Shaping a nanobody against a YgfJ family accessory protein

A tryptophan on a surface loop is the landmark of this site, its broad ring offering a platform for several binder side chains. It belongs to a YgfJ family molybdenum hydroxylase accessory protein from Cyclobacteriaceae, and the binder is a nanobody. Nothing here is measured in a lab: every structure is predicted, and each effect is judged from the computed interface.

The target, possibly one domain of the full protein: MDKFPIGIIILAAGGSLRLGQPKQLLAYEGKTLLENAINAGRESKAIDCVVVLGGNEEVIRKQLDLKHTWVISNPDWEKGMSASLRLGLKLLITKRSLDAVLLMLVDQPFVDATLLDKMMTKWVNNGKGIVACAYQNTLGVPAIFGKEYFPELLALSDAEGAKKVIYSHPLETMAIDFPLGIVDVDTQQDYEKLLRKS

The starting nanobody: QVQLAETGGGLVQPGGARTLSCAASESIGGNWLLGWYRQAPGKPRELVAEISSFGSTNYGDSLKGRFTISRDNAANTVNLQMNNLAPEDTALYYCNAKRFTDSGVDDYWGQGTQVTVSS

Here is the predicted structure of the unmutated complex.
């Protein structure tokens, strides 16, 4: 199975404050949300995959065996998602020569290896810019950024997100329809709704 | 600012084993990558092994199986178990710690410990 020179960053550093328990450890279809995200990355054609933890790190470390996945902790996770993105990107580019990075979250349970492979194939075949997912009349994560965008990702302020980079480059951005991307887990109600659909 | 102290080097017979240890002067957290590199005379420095705070490992080509890296987060140490040593393993072995921060990657090196495999 040929691998793309694309590394995956799984952002899993949030504290889950609205949920009241670690969303990374929520059970869904026999595994935790974090394990499902890791499996999606591992089963994809990406050459490498890293996880960024922060909030709830000690509970996660005690409950999950993460020895087979590159994991880094962001001690500044409370600054926001962009701090965690910068840390994950630095780890990946230190470890590997990459042509692109794919950014994904732990709280979108319908992201799987099939979607990730479709995104990477589209990225390789179509100009090697940005590939983003389209849902709810917006573009967002999961998203692939060619290496020419790494400086912009690293320059994001704490108040900014990867969406800023996507919308700054409309001519270089391709979309993949992913209507299930609207489903994310942020509250207990979201989680209960997810369980009723499965 | 982090000081890295290597121990365990020295002379060893072919086929022998040796454990290198590296102690960090400060607490090494989850945003740190620890590892061992080596440099033989006339050759560039190369990765031997690296390990994350969660136990993920990466080894230089053809070294997996003979060399094993481990990390004790409570003791702030990283160890390299080397088995079935051969003359081509003769090198200066360096402990390395990389700290990942918002501003960049801070890279710390020990002074090195010599391993010499006599024929």
């Amino acid at each position: 199975m040929d691998k793309f020179p694309i590394g995956i960053i799984i952002l899993a550093a949030g504290g889950s404050l609205r949920l009241g328990q670690p969303k990374q450890l929520l059970a869904y279809e026999g595994k935790t949300l974090l394990e499902n995200a890791i499996n999606a990355g591992r089963e994809s054609k990406a050459i490498d995959c890293v996880v960024v933890l922060g909030g709830n790190e000690e509970v996660i470390r005690k409950q999950l065996d993460l020895k087979h996945t590159w994991v880094i902790s962001n001690p500044d996770w409370e600054k926001g998602m962009s701090a965690s993105l910068r840390l994950g990107l630095k780890l990946l580019i230190t470890k590997r020569s990459l042509d692109a990075v794919l950014l994904m979250l732990v709280d979108q349970p319908f992201v799987d290896a099939t979607l990730l492979d479709k995104m990477m194939t589209k990225w390789v075949n179509n100009g090697k810019g940005i590939v983003a997912c389209a849902y709810q009349n917006t573009l967002g994560v999961p998203a692939i950024f060619g290496k020419e965008y790494f400086p912009e990702l690293l320059a994001l302020s704490d108040a900014e997100g990867a969406k800023k980079v996507i919308y700054s480059h409309p001519l270089e951005t391709m979309a993949i329809d992913f209507p299930l991307g609207i489903v994310d887990v942020d509250t207990q109600q979201d989680y209960e709704k997810l369980l009723r659909k499965s | 600012q982090v000081q890295l102290a290597e121990t365990g080097g020295g002379l060893v017979q072919p086929g022998g084993a040796r454990t290198l240890s590296c102690a960090a002067s400060e607490s090494i957290g989850g945003n740190w990558l620890l590892g061992w590199y080596r440099q033989a005379p006339g050759k560039p420095r190369e990765l031997v092994a690296e390990i994350s705070s969660f136990g993920s490992t990466n080894y230089g080509d053809s070294l997996k199986g003979r060399f094993t890296i481990s990390r004790d987060n409570a003791a702030n140490t990283v160890n390299l178990q080397m088995n079935n040593l051969a003359p081509e393993d003769t090198a200066l072995y360096y402990c390395n710690a990389k700290r990942f921060t918002d501003s960049g990657v801070d890279d710390y090196w020990g002074q090195g410990t010599q391993v010499t495999v006599s024929s």

Numbering runs sequentially along each chain and follows no antibody scheme. The tryptophan is target W70, and binder L33, E50, S52, S56 and N58 gather around it. On one side, F54 of the binder's CDR2 loop lies among target L53, E57, R61, L66 and V71. On the other, CDR3 meets the helix bearing target R86, L87, K90, L91 and T94. Each design is compared with the working design, the best so far, initially this starting sequence.

The first design is I28V/S56T. Binder I28 has no steady target contact, while S56 rests on target W70 and hydrogen-bonds to the backbone of K67 and T69. Predicted binding is stronger, and this becomes the working design. T56 keeps those contacts, adds a bond to the L66 backbone and packs against K67 and T69, although binder T101 loses a backbone bond to target K90. Threonine's extra methyl plausibly improves the fit while preserving the hydroxyl. V28 still makes no steady contact, but the paired change leaves the credit uncertain.

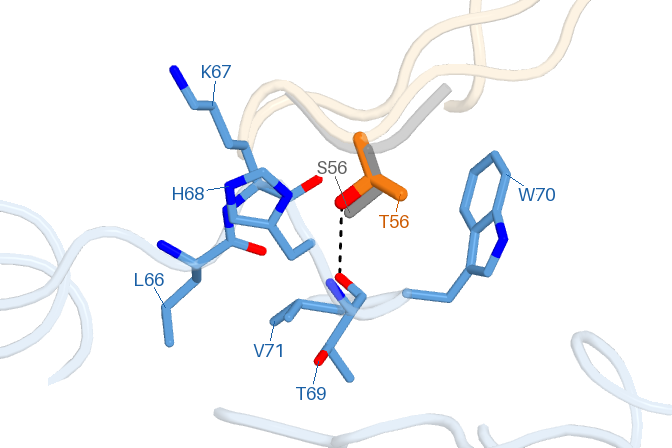
Binder S56T beside target L66, K67, T69 and W70, with the old side chain gray, the new one orange and target residues blue. In every panel, a dashed line is a polar contact in that particular model; a bond that most other predictions lack is treated as absent in the text.

Next comes S53A/T56S. Binder S53 hydrogen-bonds to target R61, and T56 sits against the loop from L66 to W70. The modelled interaction gets weaker. A53 loses steady contact, and S56 retains only its T69 backbone bond and W70 packing. Removing a hydroxyl at one position and a methyl at the other probably loosens CDR2, though their shares cannot be separated.

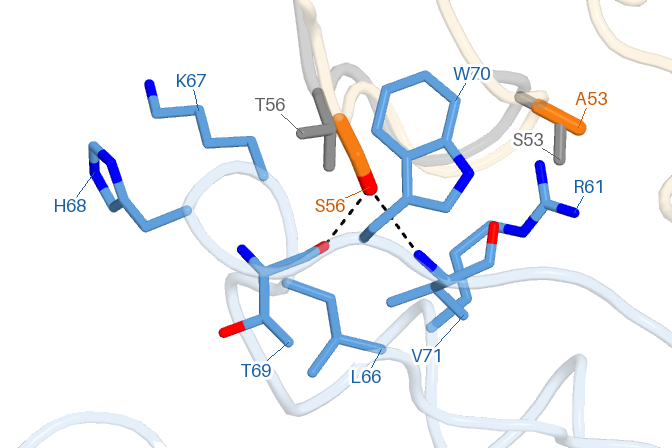
Binder S53A/T56S with target R61 and the stretch from L66 to V71.

G30N/N31R alters CDR1, where G30 forms a backbone-to-backbone hydrogen bond with target S73 and N31 leans on P75. By the model, this design is far less likely to bind. It has no reliable placement, so its contacts are unknown. The close backbone approach may need glycine, or arginine may be too bulky beside P75.

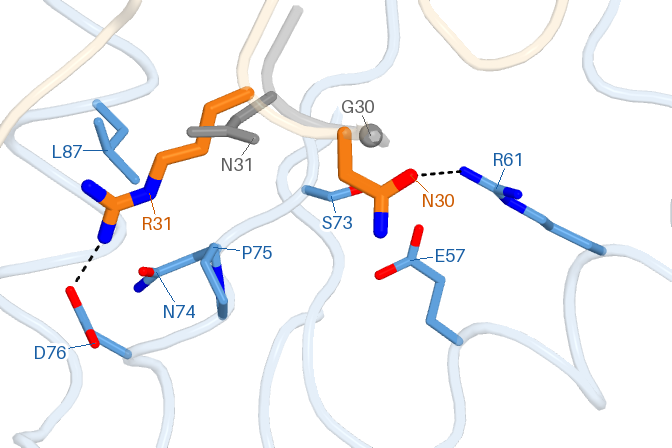
Binder G30N/N31R near target S73, N74, P75 and D76.

F54I/D102E touches both flanks. Binder F54 lies against target L53, E57, R61, L66 and V71, while D102 forms a salt bridge with R86, close to the like-charged D158. Predicted binding is much weaker, and the model cannot settle on an arrangement. Isoleucine may fail to cover what the flat ring covers, or the longer glutamate may misplace its charge.

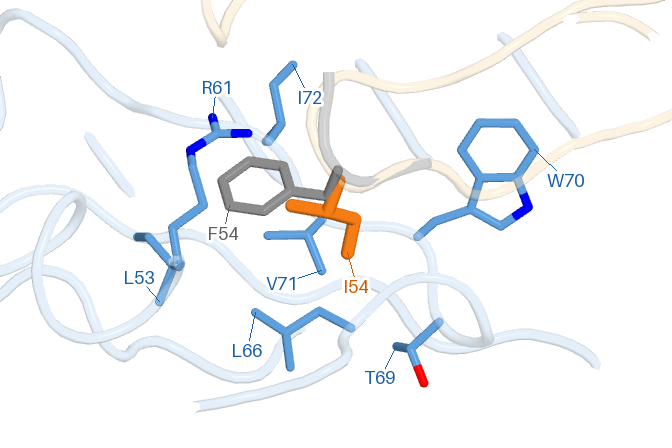
Binder F54I, overlaid on the earlier pose, among target L53, R61, L66 and V71.

F100Y adds a hydroxyl to the binder ring that nestles among target I72, L87, K90, L91 and T94. This replacement is expected to hurt badly, and no dependable complex emerges. The patch is largely nonpolar, including the carbon stem of the lysine, and probably offers the hydroxyl neither room nor a partner.

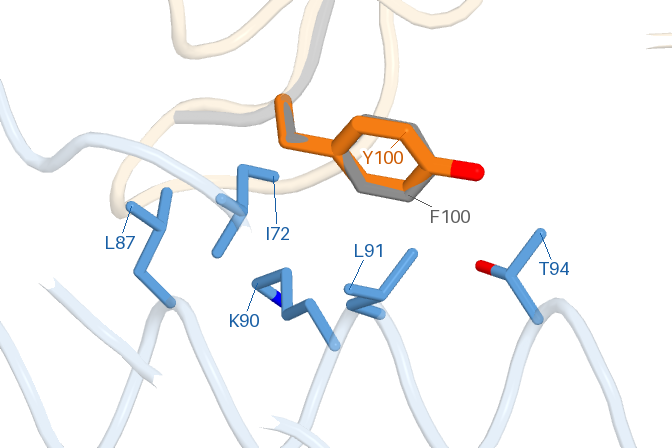
Binder F100Y, overlaid on the earlier pose, with target I72, L87, K90, L91 and T94.

N31D swaps an amide for a carboxylate where the binder rests on target P75. The modelled interaction gets far weaker, with no trustworthy binding position. Since the shape hardly changes, the negative charge or the loss of a hydrogen-bond donor is the likely cause. Arginine also appeared here in a much weaker prediction, though with a second replacement.

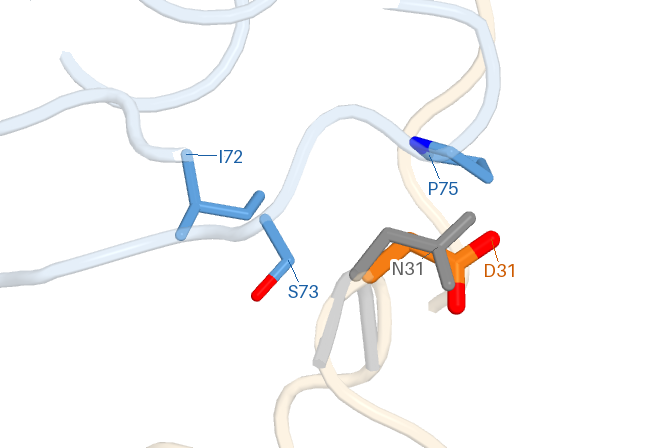
Binder N31D, overlaid on the earlier pose, beside target I72, S73 and P75.

T101I replaces a binder threonine that only grazes target L87 and K90. The model finds the design much less likely to bind and cannot place it with confidence. Such light contacts do not explain the loss. Perhaps the small, polar side chain helps shape CDR3.

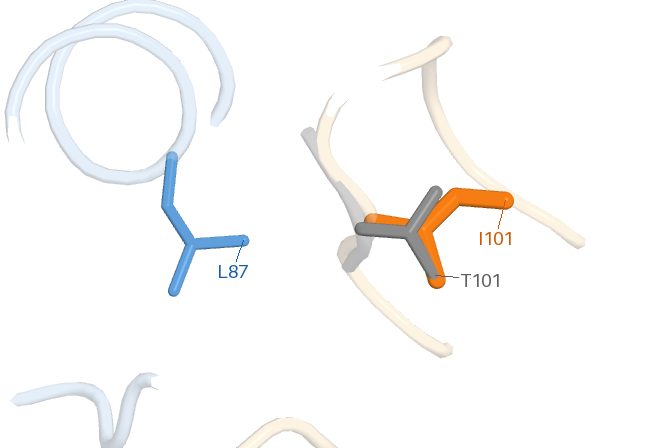
Binder T101I, overlaid on the earlier pose, next to target L87.

F100D puts a short acid in place of the binder ring lying on target I72, L87, K90, L91 and T94. Predicted binding weakens sharply, and no convincing complex forms. Although K90 might seem a partner, aspartate would give up the ring's packing and bring charge into greasy surroundings. Together with tyrosine, this suggests the patch prefers a wholly nonpolar side chain.

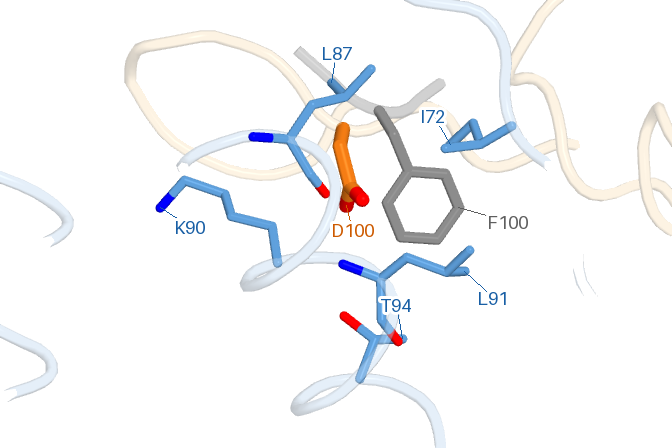
Binder F100D, overlaid on the earlier pose, with target I72, L87, K90, L91 and T94.

L33I moves the branch point of a binder side chain that packs against target W70. The replacement is expected to help, and it joins the working design. I33 keeps W70 and also reaches I72, though that contact comes and goes in later models. Binder G30 gains another hydrogen bond to target S73, while N58 eases off W70. Branching nearer the backbone may seat CDR1 more snugly.

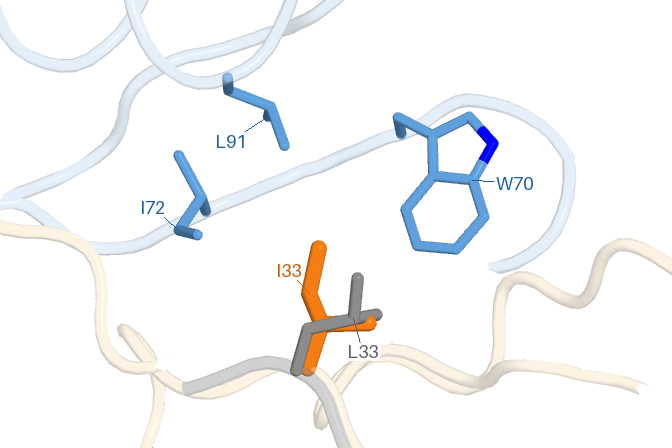
Binder L33I beside target W70, I72 and L91.

G104S gives a side chain to a CDR3 glycine that just brushes target K90. The modelled interaction gets stronger, so the working design takes on S104 as well. Serine touches K90 just as lightly, and the contacts offer no explanation. One possibility is that it makes the loop less flexible.

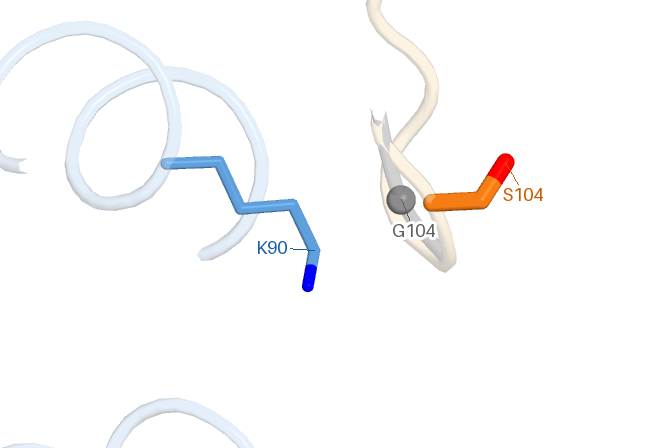
Binder G104S near target K90.

F54H changes the binder ring that now spans target L53, E57, R61, L66, V71 and I72. By the model, binding becomes less likely. H54 hydrogen-bonds to E57 and still packs on R61 and V71, but lets go of L53, L66 and I72. The new polar bond apparently does not repay the lost hydrophobic contact.

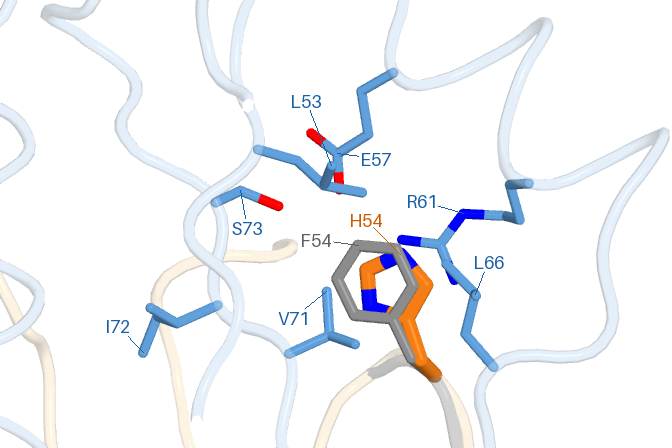
Binder F54H among target L53, E57, R61, L66, V71 and I72.

In S53N/N58I, the outgoing binder serine hydrogen-bonds to target R61, and the outgoing asparagine only skims W70. Predicted binding is far weaker. Yet N53 keeps the bonds to R61 and I58 packs against W70, while binder E50 loses its own W70 contact. These shifts hardly account for so large a drop, and neither replacement can be singled out. A new contact alone does not guarantee a better prediction.

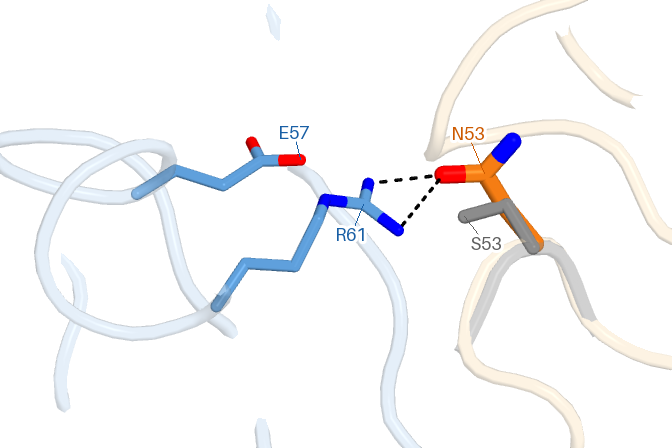
Binder S53N beside target E57 and R61.

S53A/T56S returns, now alongside I33 and S104. As before, binder S53 bonds to target R61, and T56 holds the loop from L66 to W70. The pair is again expected to hurt. A53 scarcely reaches R61, S56 keeps only T69 and W70, and binder G30 loses its added bond to target S73. The repeat supports the idea that the serine and threonine, as a pair, secure CDR2.

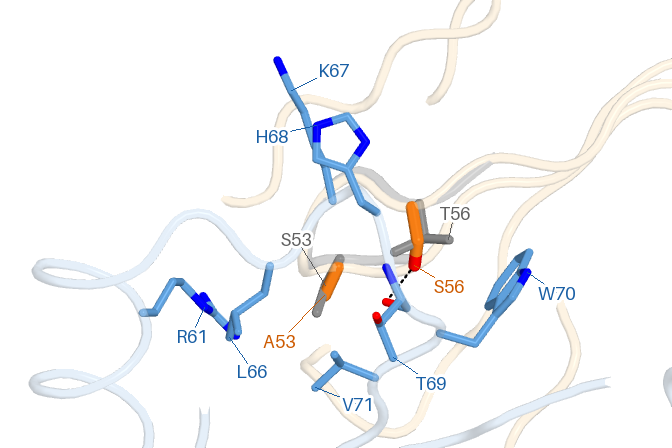
Binder S53A/T56S with target R61, L66, K67, T69 and W70.

T101L replaces the binder threonine at the fringe of target L87 and K90. The modelled interaction weakens greatly, leaving no credible placement. Leucine and isoleucine branch differently but fare alike, which points to their shared bulk or missing hydroxyl as the trouble.

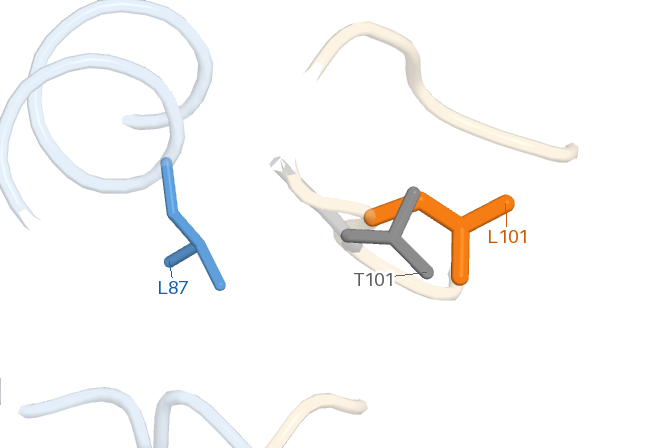
Binder T101L, overlaid on the earlier pose, next to target L87.

F54V/D102Q replaces the binder ring spread between target L53 and I72, along with an aspartate that here forms salt bridges with K79 and R86 and touches A83. This design is far less likely to bind, by the model. V54 keeps R61, L66 and V71 but loses L53, E57 and I72. Q102 hydrogen-bonds to R86 but cannot form salt bridges, and binder T56 loses its bond to target L66. Reduced packing and lost charge pairing could both contribute.

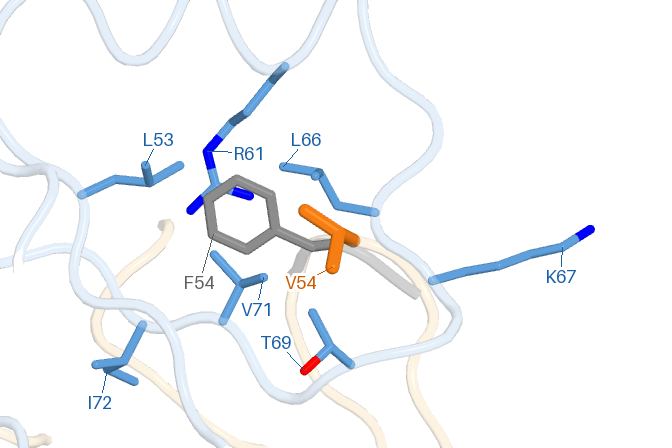
Binder F54V among target L53, R61, L66, V71 and I72.

The best design overall is I28V/L33I/S56T/G104S, with a confidently modelled interface and much stronger predicted binding than the start.

Its sequence: QVQLAETGGGLVQPGGARTLSCAASESVGGNWILGWYRQAPGKPRELVAEISSFGTTNYGDSLKGRFTISRDNAANTVNLQMNNLAPEDTALYYCNAKRFTDSSVDDYWGQGTQVTVSS

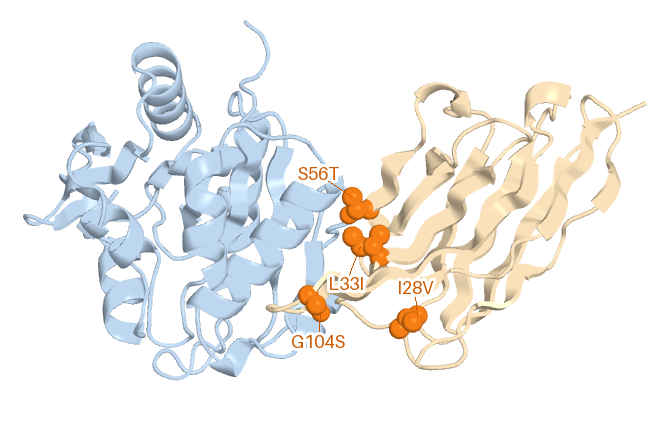
The final complex, with the target pale blue, the binder pale orange and the side chains that differ from the start as orange spheres.

The predictions favor a binder that surrounds target W70 and sets a phenylalanine on either side: F54 against L53, L66 and V71, and F100 against I72, L87 and L91. Near W70 they favor isoleucine at binder position 33 and threonine at 56, which both packs and bonds to the target backbone. They also favor keeping binder S53 at target R61, G30 at S73, a neutral N31 at P75 and D102 near K79 and R86, although the evidence for S53, G30 and D102 comes from paired replacements. In CDR3, threonine at 101 and serine at 104 are preferred despite their light contact. The changes to avoid, by the model, are polar groups in place of either phenylalanine, an acid at 31 and larger hydrophobic side chains at 101.